The target was Smoothelin-like protein 2 from Percomorphaceae.

Target sequence: MYEKNIEIQNFSSSWSDGMAFCALVHSFFPIEFDYTSLLPANRKQNFELAFGTAELKAGCDRLIEVDDMMIMGRKPDPMCVFTYVQSLYNHLRKFE

Starting minibinder sequence: PSEEDEATVQEYLNDIREALENEDQDAFEETMEELIEFMIEAGMSEEAIEMMKNRYKILLKIVANHKDFDQALNTLELFMEYMQ

Computed backbone of the complex, before any changes:
């Protein structure tokens, strides 16, 4: 139905402020942090929270480091983001 | 970033695929590093070089930490399909 390029393109700017990563992780661990208090402007803090929580609670290695996301800016490489998001989901779904 | 340079990059990517098919981590790492050095020496954009470095970091973690050459191959094929 949907073209592969369209799906992959969704894994760039929408993930650049860390809020989507936090939402993904929070959906499996709602008591680990307060999602409603997070601010899109706090990009580095958001990445540290999401990546660290997934690593600590789900054993998901960081395929992308926080500093790599910061360097890629507001249009990160969607292939890198997609790959890491798949890994995140595969680890997190064990805690559904 | 000439047509000749792009063909050279493609040759490197094909060699990287072969290294992963042979489960040869040393060849994979060496060829990836040669590709990145070629891109620098050829004067390709900082954006393209950084993109390749980030993709290398992901592939290396899959190969070195998980020893999952099948996953690394699938990931490499994804990267090659969506190169722009």
């Amino acid at each position: 139905m949907y073209e592969k390029n369209i799906e992959i393109q969704n894994f760039s700017s929408s993930w650049s402020d860390g809020m989507a990563f936090c939402a993904l992780v929070h959906s499996f661990f709602p008591i680990e942090f307060d999602y409603t208090s997070l601010l899109p402007a706090n990009r580095k803090q958001n990445f540290e929270l999401a990546f660290g929580t997934a690593e600590l609670k789900a054993g998901c290695d960081r395929l992308i480091e926080v500093d790599d996301m910061m360097i890629m800016g507001r249009k990160p490489d969607p292939m890198c983001v997609f790959t890491y998001v798949q890994s995140l989901y595969n680890h997190l779904r064990k805690f559904e | 970033p000439s047509e000749e340079d792009e063909a050279t990059v493609q040759e490197y990517l094909n060699d990287i695929r072969e290294a992963l098919e042979n489960e040869d981590q040393d060849a994979f790492e060496e060829t990836m590093e040669e590709l990145i050095e070629f891109m620098i020496e050829a004067g390709m954009s900082e954006e393209a070089i950084e993109m390749m470095k980030n993709r290398y970091k992901i592939l290396l973690k899959i190969v070195a930490n998980h020893k999952d050459f099948d996953q690394a191959l699938n990931t490499l094929e994804l990267f090659m399909e969506y190169m722009q």

All structures and binding effects described here were computed, and confirming them would take experiments.

## Variant 1

The binder edits p.Lys57Arg/p.Phe79Tyr were predicted to diminish binding relative to the starting design, the first baseline. In helix 3, Lys57 had formed a salt bridge with target Asp68, which arginine hardly reached despite keeping the charge. In helix 4, Tyr79 still lay against target Met79 and added a hydrogen bond to target Thr83. The lost bridge may have outweighed that gain.

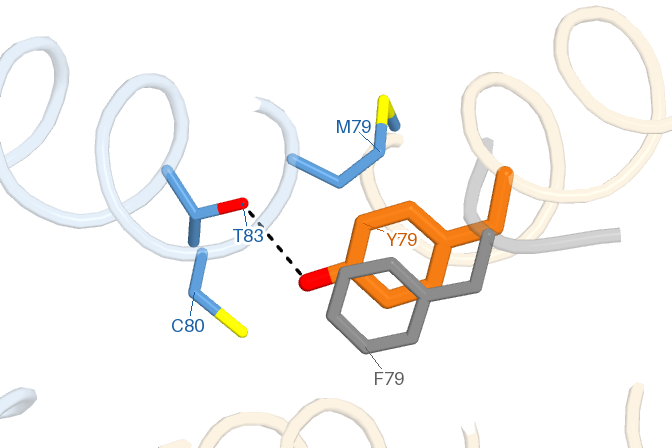
The p.Phe79Tyr edit beside target Met79, Cys80 and Thr83, with the old side chain gray, the new one orange and target residues blue. These views use one predicted model apiece and draw its polar contacts as dashes; the text goes by what most predictions agree on, which may be fewer bonds.

## Variant 2

With p.Arg55Ser/p.Lys61Glu, computed binding went down sharply. Both original helix 3 residues had paired with acidic groups: Arg55 with target Asp77, and Lys61 with target Glu65. The variant could not be placed reliably on the target. Removing one positive charge and reversing another plausibly undid both pairings.

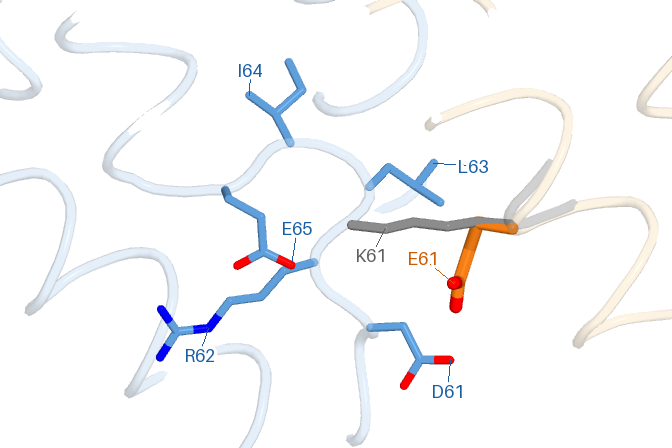
The p.Lys61Glu edit, overlaid on the baseline pose, with target Asp61, Arg62, Leu63, Ile64 and Glu65.

## Variant 3

The edit p.Tyr82Glu left predicted affinity about the same. In helix 4, Tyr82 had rested against target Ile8 and Met79, whereas glutamate kept only Met79. The ring appeared dispensable in this setting, and the baseline was retained.

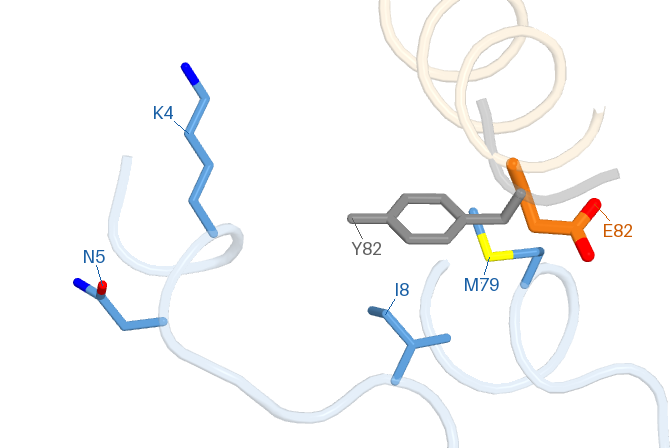
The p.Tyr82Glu edit near target Lys4, Asn5, Ile8 and Met79.

## Variant 4

A binder carrying p.Ile58Trp/p.Leu78Val was much less likely to bind, by the model. Ile58 in helix 3 had contacted target Cys80, and Leu78 in helix 4 had contacted target Met79 and Phe82. No dependable bound structure emerged. The bulky tryptophan may have crowded the interface, although the shorter valine could also have contributed.

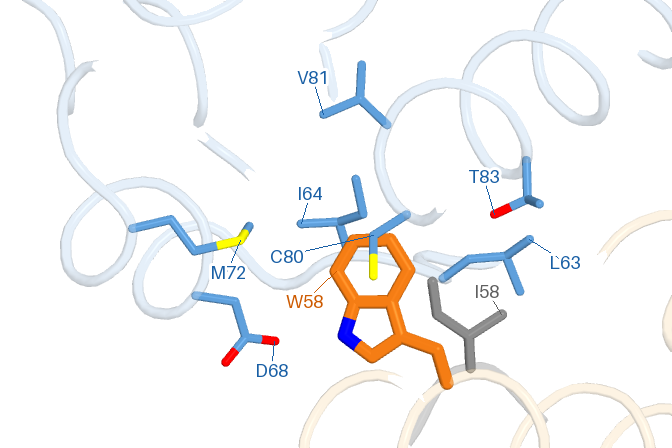
The p.Ile58Trp edit among target Leu63, Ile64, Asp68, Met72, Cys80, Val81 and Thr83.

## Variant 5

On its own, p.Phe79Tyr came out about level with the baseline in the prediction and was not kept. The ring remained against target Met79, this time without the hydrogen bond, while binder Ile58 gained contacts with target Ile64 and Thr83. This pointed to p.Lys57Arg as the likelier liability in variant 1.

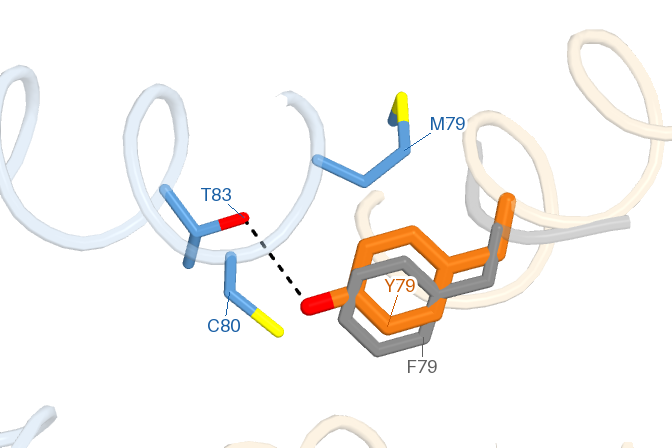
The p.Phe79Tyr edit with target Met79, Cys80 and Thr83.

## Variant 6

After p.Lys61Tyr, predicted affinity was far lower. Binder Lys61 had engaged a target loop by hydrogen bonding to the Arg62 backbone, lying along Leu63 and forming a salt bridge with Glu65. With tyrosine, the binding geometry became uncertain. A rigid, neutral ring probably could not replace a flexible chain tipped with a positive charge.

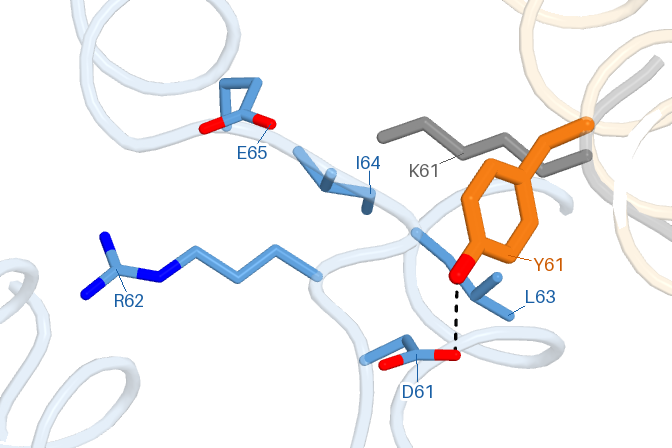
The p.Lys61Tyr edit beside target residues Asp61 through Glu65.

## Variant 7

The pair p.Asn54Leu/p.Arg55Asp came out far behind in the prediction. In helix 3, Asn54 had only grazed target Met72 and Cys80, while Arg55 had bridged to target Asp77 and leaned on target Met79. The model found no convincing placement. Repulsion between the new aspartate and target Asp77 was a likely cause, though the edits were not separated.

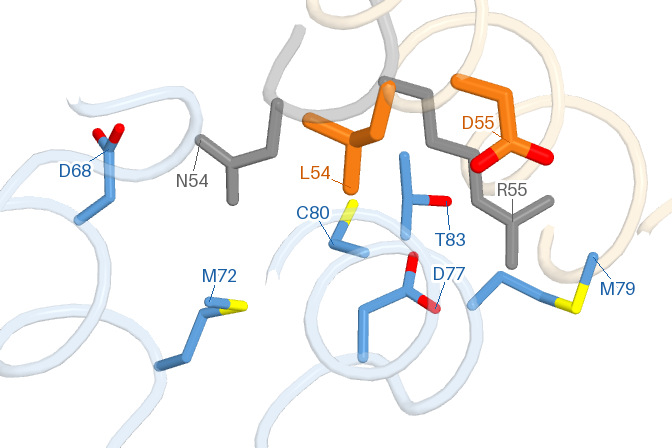
The p.Asn54Leu/p.Arg55Asp edits with target Asp68, Met72, Asp77, Met79, Cys80 and Thr83.

## Variant 8

Computed binding went down with p.Thr75His/p.Tyr82Gln. In helix 4, Thr75 had scarcely met target Thr83, whereas histidine both rested against it and formed a hydrogen bond. Gln82 kept target Met79 but lost target Ile8. Binder Ile58 and Ile62 also gained contacts with the target loop around Leu63, so the contacts did not readily explain the decline.

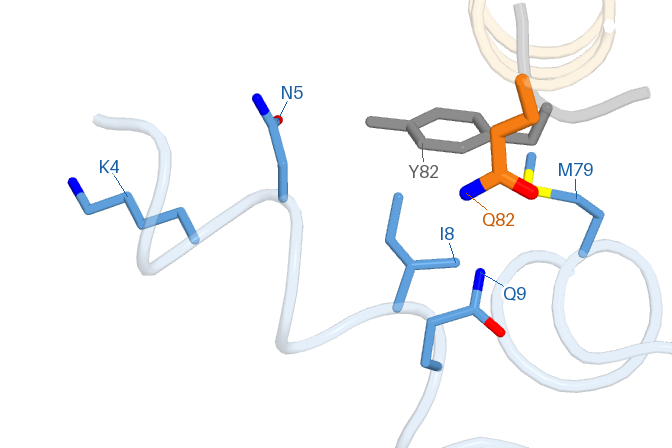
The p.Tyr82Gln edit near target Lys4, Asn5, Ile8, Gln9 and Met79.

## Variant 9

The combination p.Met51His/p.Phe79Tyr was predicted to boost binding and became the baseline. In helix 3, His51 settled against target Asp77, which methionine had only brushed. Tyr79 retained target Met79 and hydrogen bonded to target Thr83. Binder Ile58, Leu78 and Tyr82 also reached target Leu63, Ile8 and Gln9, respectively. Because p.Phe79Tyr alone had been neutral, the gain probably required the histidine, whose polar ring may suit an acidic neighbor.

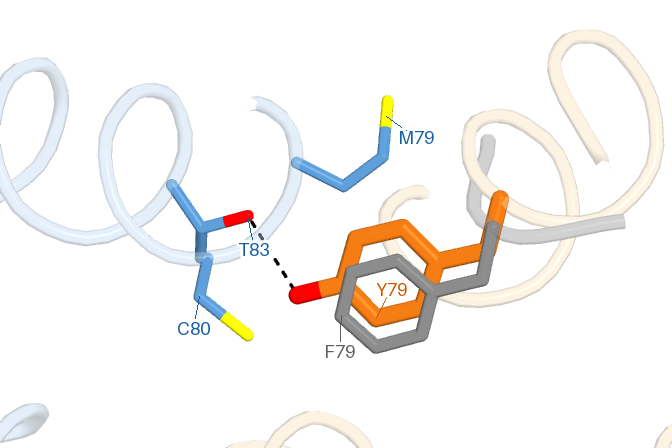
The p.Phe79Tyr edit alongside target Met79, Cys80 and Thr83.

## Variant 10

With p.Lys61Arg/p.Leu78Ile, the binder came out behind the new baseline in the prediction. Arg61 still lay on target Leu63, but its backbone hydrogen bond moved from target Arg62 to Leu63, and its salt bridge from target Glu65 to Asp68. Ile78 kept target Met79 and Phe82 but lost Ile8. Either the redirected charge or the altered packing could have been responsible.

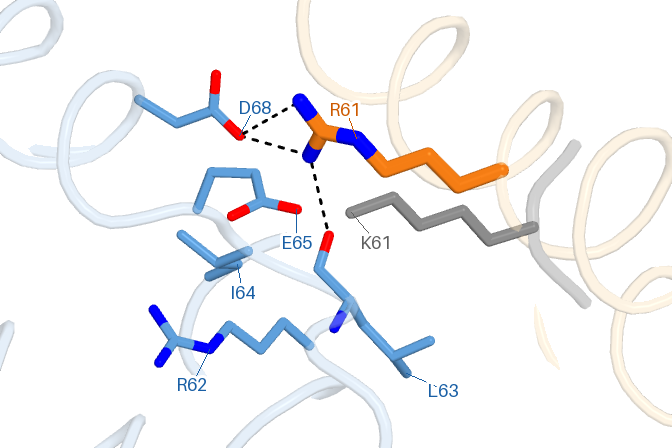
The p.Lys61Arg edit with target Arg62, Leu63, Ile64, Glu65 and Asp68.

## Variant 11

Computed binding was essentially unchanged by p.Leu78Val, which was not adopted. Leucine had packed against target Ile8, Met79 and Phe82, while the shorter valine only skimmed the first two. This tolerance suggested that the edits at positions 58 and 61 had mattered more in variants 4 and 10.

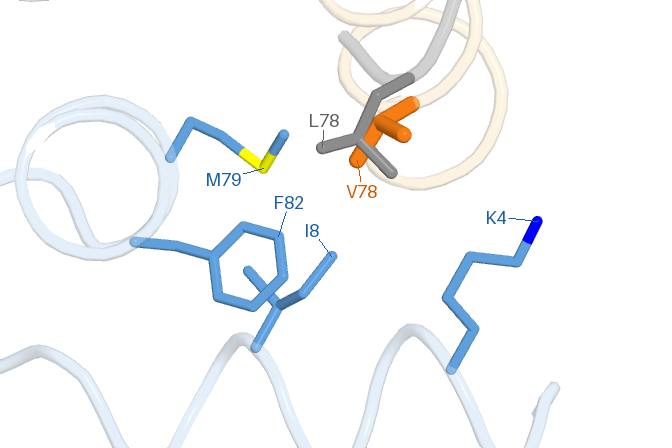
The p.Leu78Val edit near target Lys4, Ile8, Met79 and Phe82.

## Variant 12

The edits p.Ile58Val/p.Lys61Met were predicted to diminish binding greatly. Binder Ile58 had nestled against target Leu63, Ile64 and Cys80, and the variant had no well-defined bound arrangement. Valine shortened that hydrophobic side chain, while methionine lacked the amino group with which Lys61 had held target Arg62 and Glu65. Both losses may have contributed.

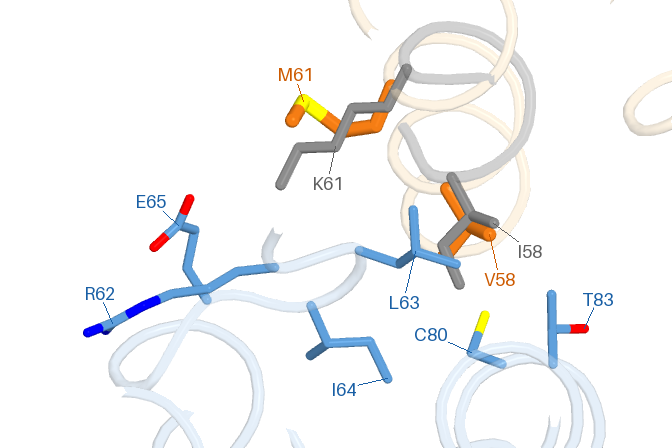
The p.Ile58Val/p.Lys61Met edits with target Arg62, Leu63, Ile64, Glu65, Cys80 and Thr83.

## Variant 13

Predicted affinity was higher with p.Glu50Gln/p.Arg55Lys, and both edits were carried forward. In helix 3, Gln50 packed against target Ile71, where glutamate had made no lasting contact. Lys55 preserved the salt bridge to target Asp77 and the contact with Met79, and added Cys80. Binder Met83 gained target Met79 as binder Leu78 lost it. Shedding a negative charge near an acidic surface may have helped, but neither edit was tested alone.

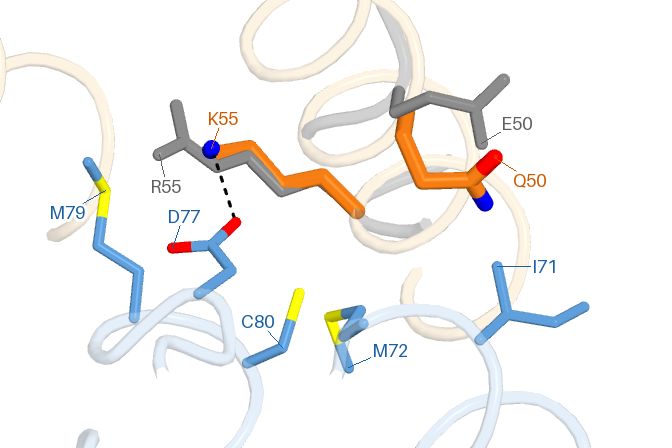
The p.Glu50Gln/p.Arg55Lys edits with target Ile71, Met72, Asp77, Met79 and Cys80.

## Variant 14

The single edit p.Lys55Glu made the design far less likely to bind, by the model. The salt bridge to target Asp77 disappeared, and glutamate made only glancing contact with target Met79 and Cys80. Binder Asn54 gained a hydrogen bond to target Asp77, but binder Gln50 lost target Ile71 and binder Tyr79 lost its bond to target Thr83. Together with variants 2 and 7, this supported a need for positive charge at position 55.

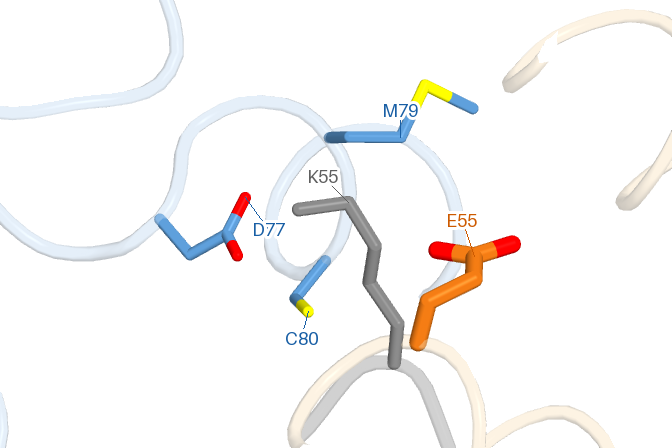
The p.Lys55Glu edit beside target Asp77, Met79 and Cys80.

## Variant 15

For p.Ile62Val/p.Tyr82Asp, computed binding fell steeply. In helix 3, Val62 lost the faint contact isoleucine had made with target Leu63. Asp82 kept target Met79 but lost Ile8, and binder Met83 left target Met79, although binder Leu78 regained it. Glutamate at position 82 had been tolerated earlier, so losing the ring was an incomplete explanation. Aspartate and valine both favor helices less than the residues they replaced, which may have mattered.

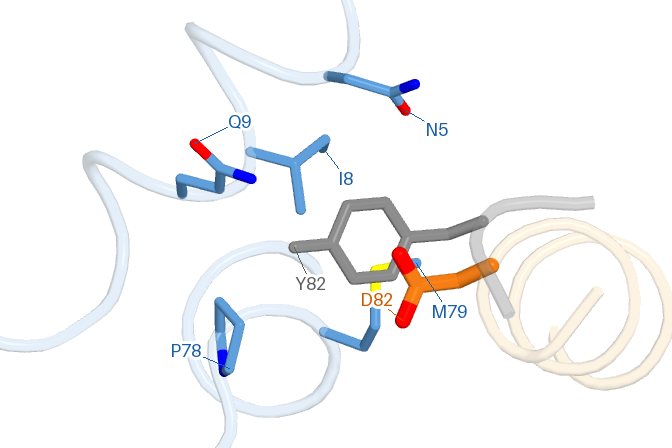
The p.Tyr82Asp edit near target Asn5, Ile8, Gln9, Pro78 and Met79.

## Variant 16

The edit p.Thr75Ile came out ahead in the prediction and was kept. Isoleucine packed against target Thr83, which threonine had hardly reached, and binder His51 gained a contact with target Met72. The larger nonpolar side chain probably filled space beside the target helix.

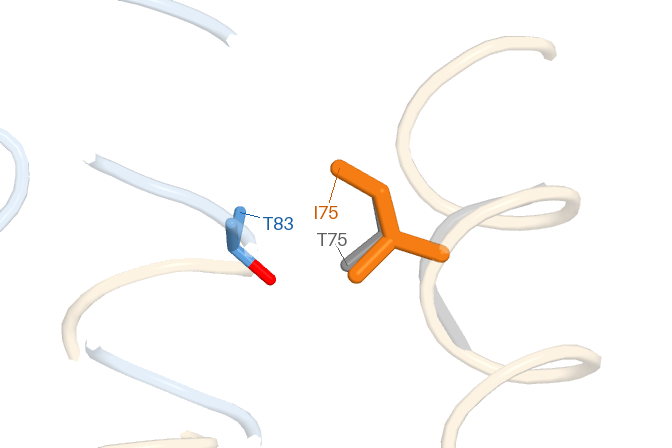
The p.Thr75Ile edit with target Thr83.

## Final design and target preferences

Variant 16 was the best design overall, carrying p.Glu50Gln/p.Met51His/p.Arg55Lys/p.Thr75Ile/p.Phe79Tyr. Its interface was modelled with confidence, and its predicted affinity was far higher than that of the starting design.

Final sequence: PSEEDEATVQEYLNDIREALENEDQDAFEETMEELIEFMIEAGMSEEAIQHMKNKYKILLKIVANHKDFDQALNILELYMEYMQ

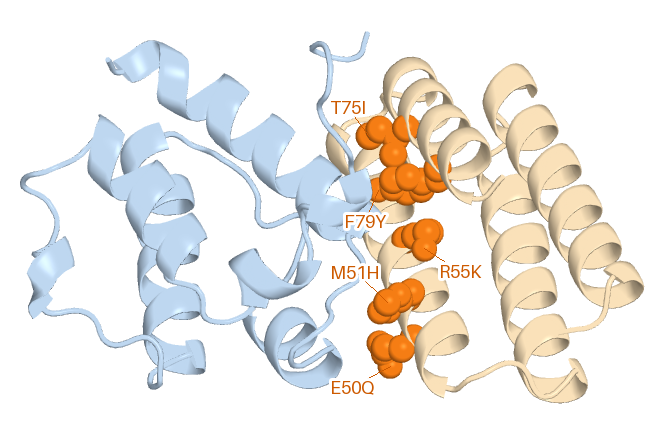
The final complex, with the target pale blue, the binder pale orange and side chains that differ from the start as orange spheres.

The predictions favored positive charges along binder helix 3, facing the target's acidic residues: Lys55 toward Asp77, Lys57 toward Asp68, and Lys61 toward Glu65 and the Arg62 backbone. Arginine served at position 55 but appeared less suitable at 57 and 61. Nearby, Gln50 against target Ile71 and His51 against target Met72 and Asp77 each arrived in a favorable pair of edits.

For packing, the predictions favored binder Ile58 against target Leu63, Cys80 and Thr83, and binder Ile75 against target Thr83. Either phenylalanine or tyrosine at binder position 79 could cover target Met79. Binder Leu78 and Tyr82, near target Ile8, each tolerated a smaller replacement without a predicted gain.

The clearest changes to avoid, by the model, were an acidic residue at binder position 55 and loss of the positive charge at 61. Resizing Ile58, or combining Val62 with Asp82, also accompanied large predicted losses, although those edits were never tested singly.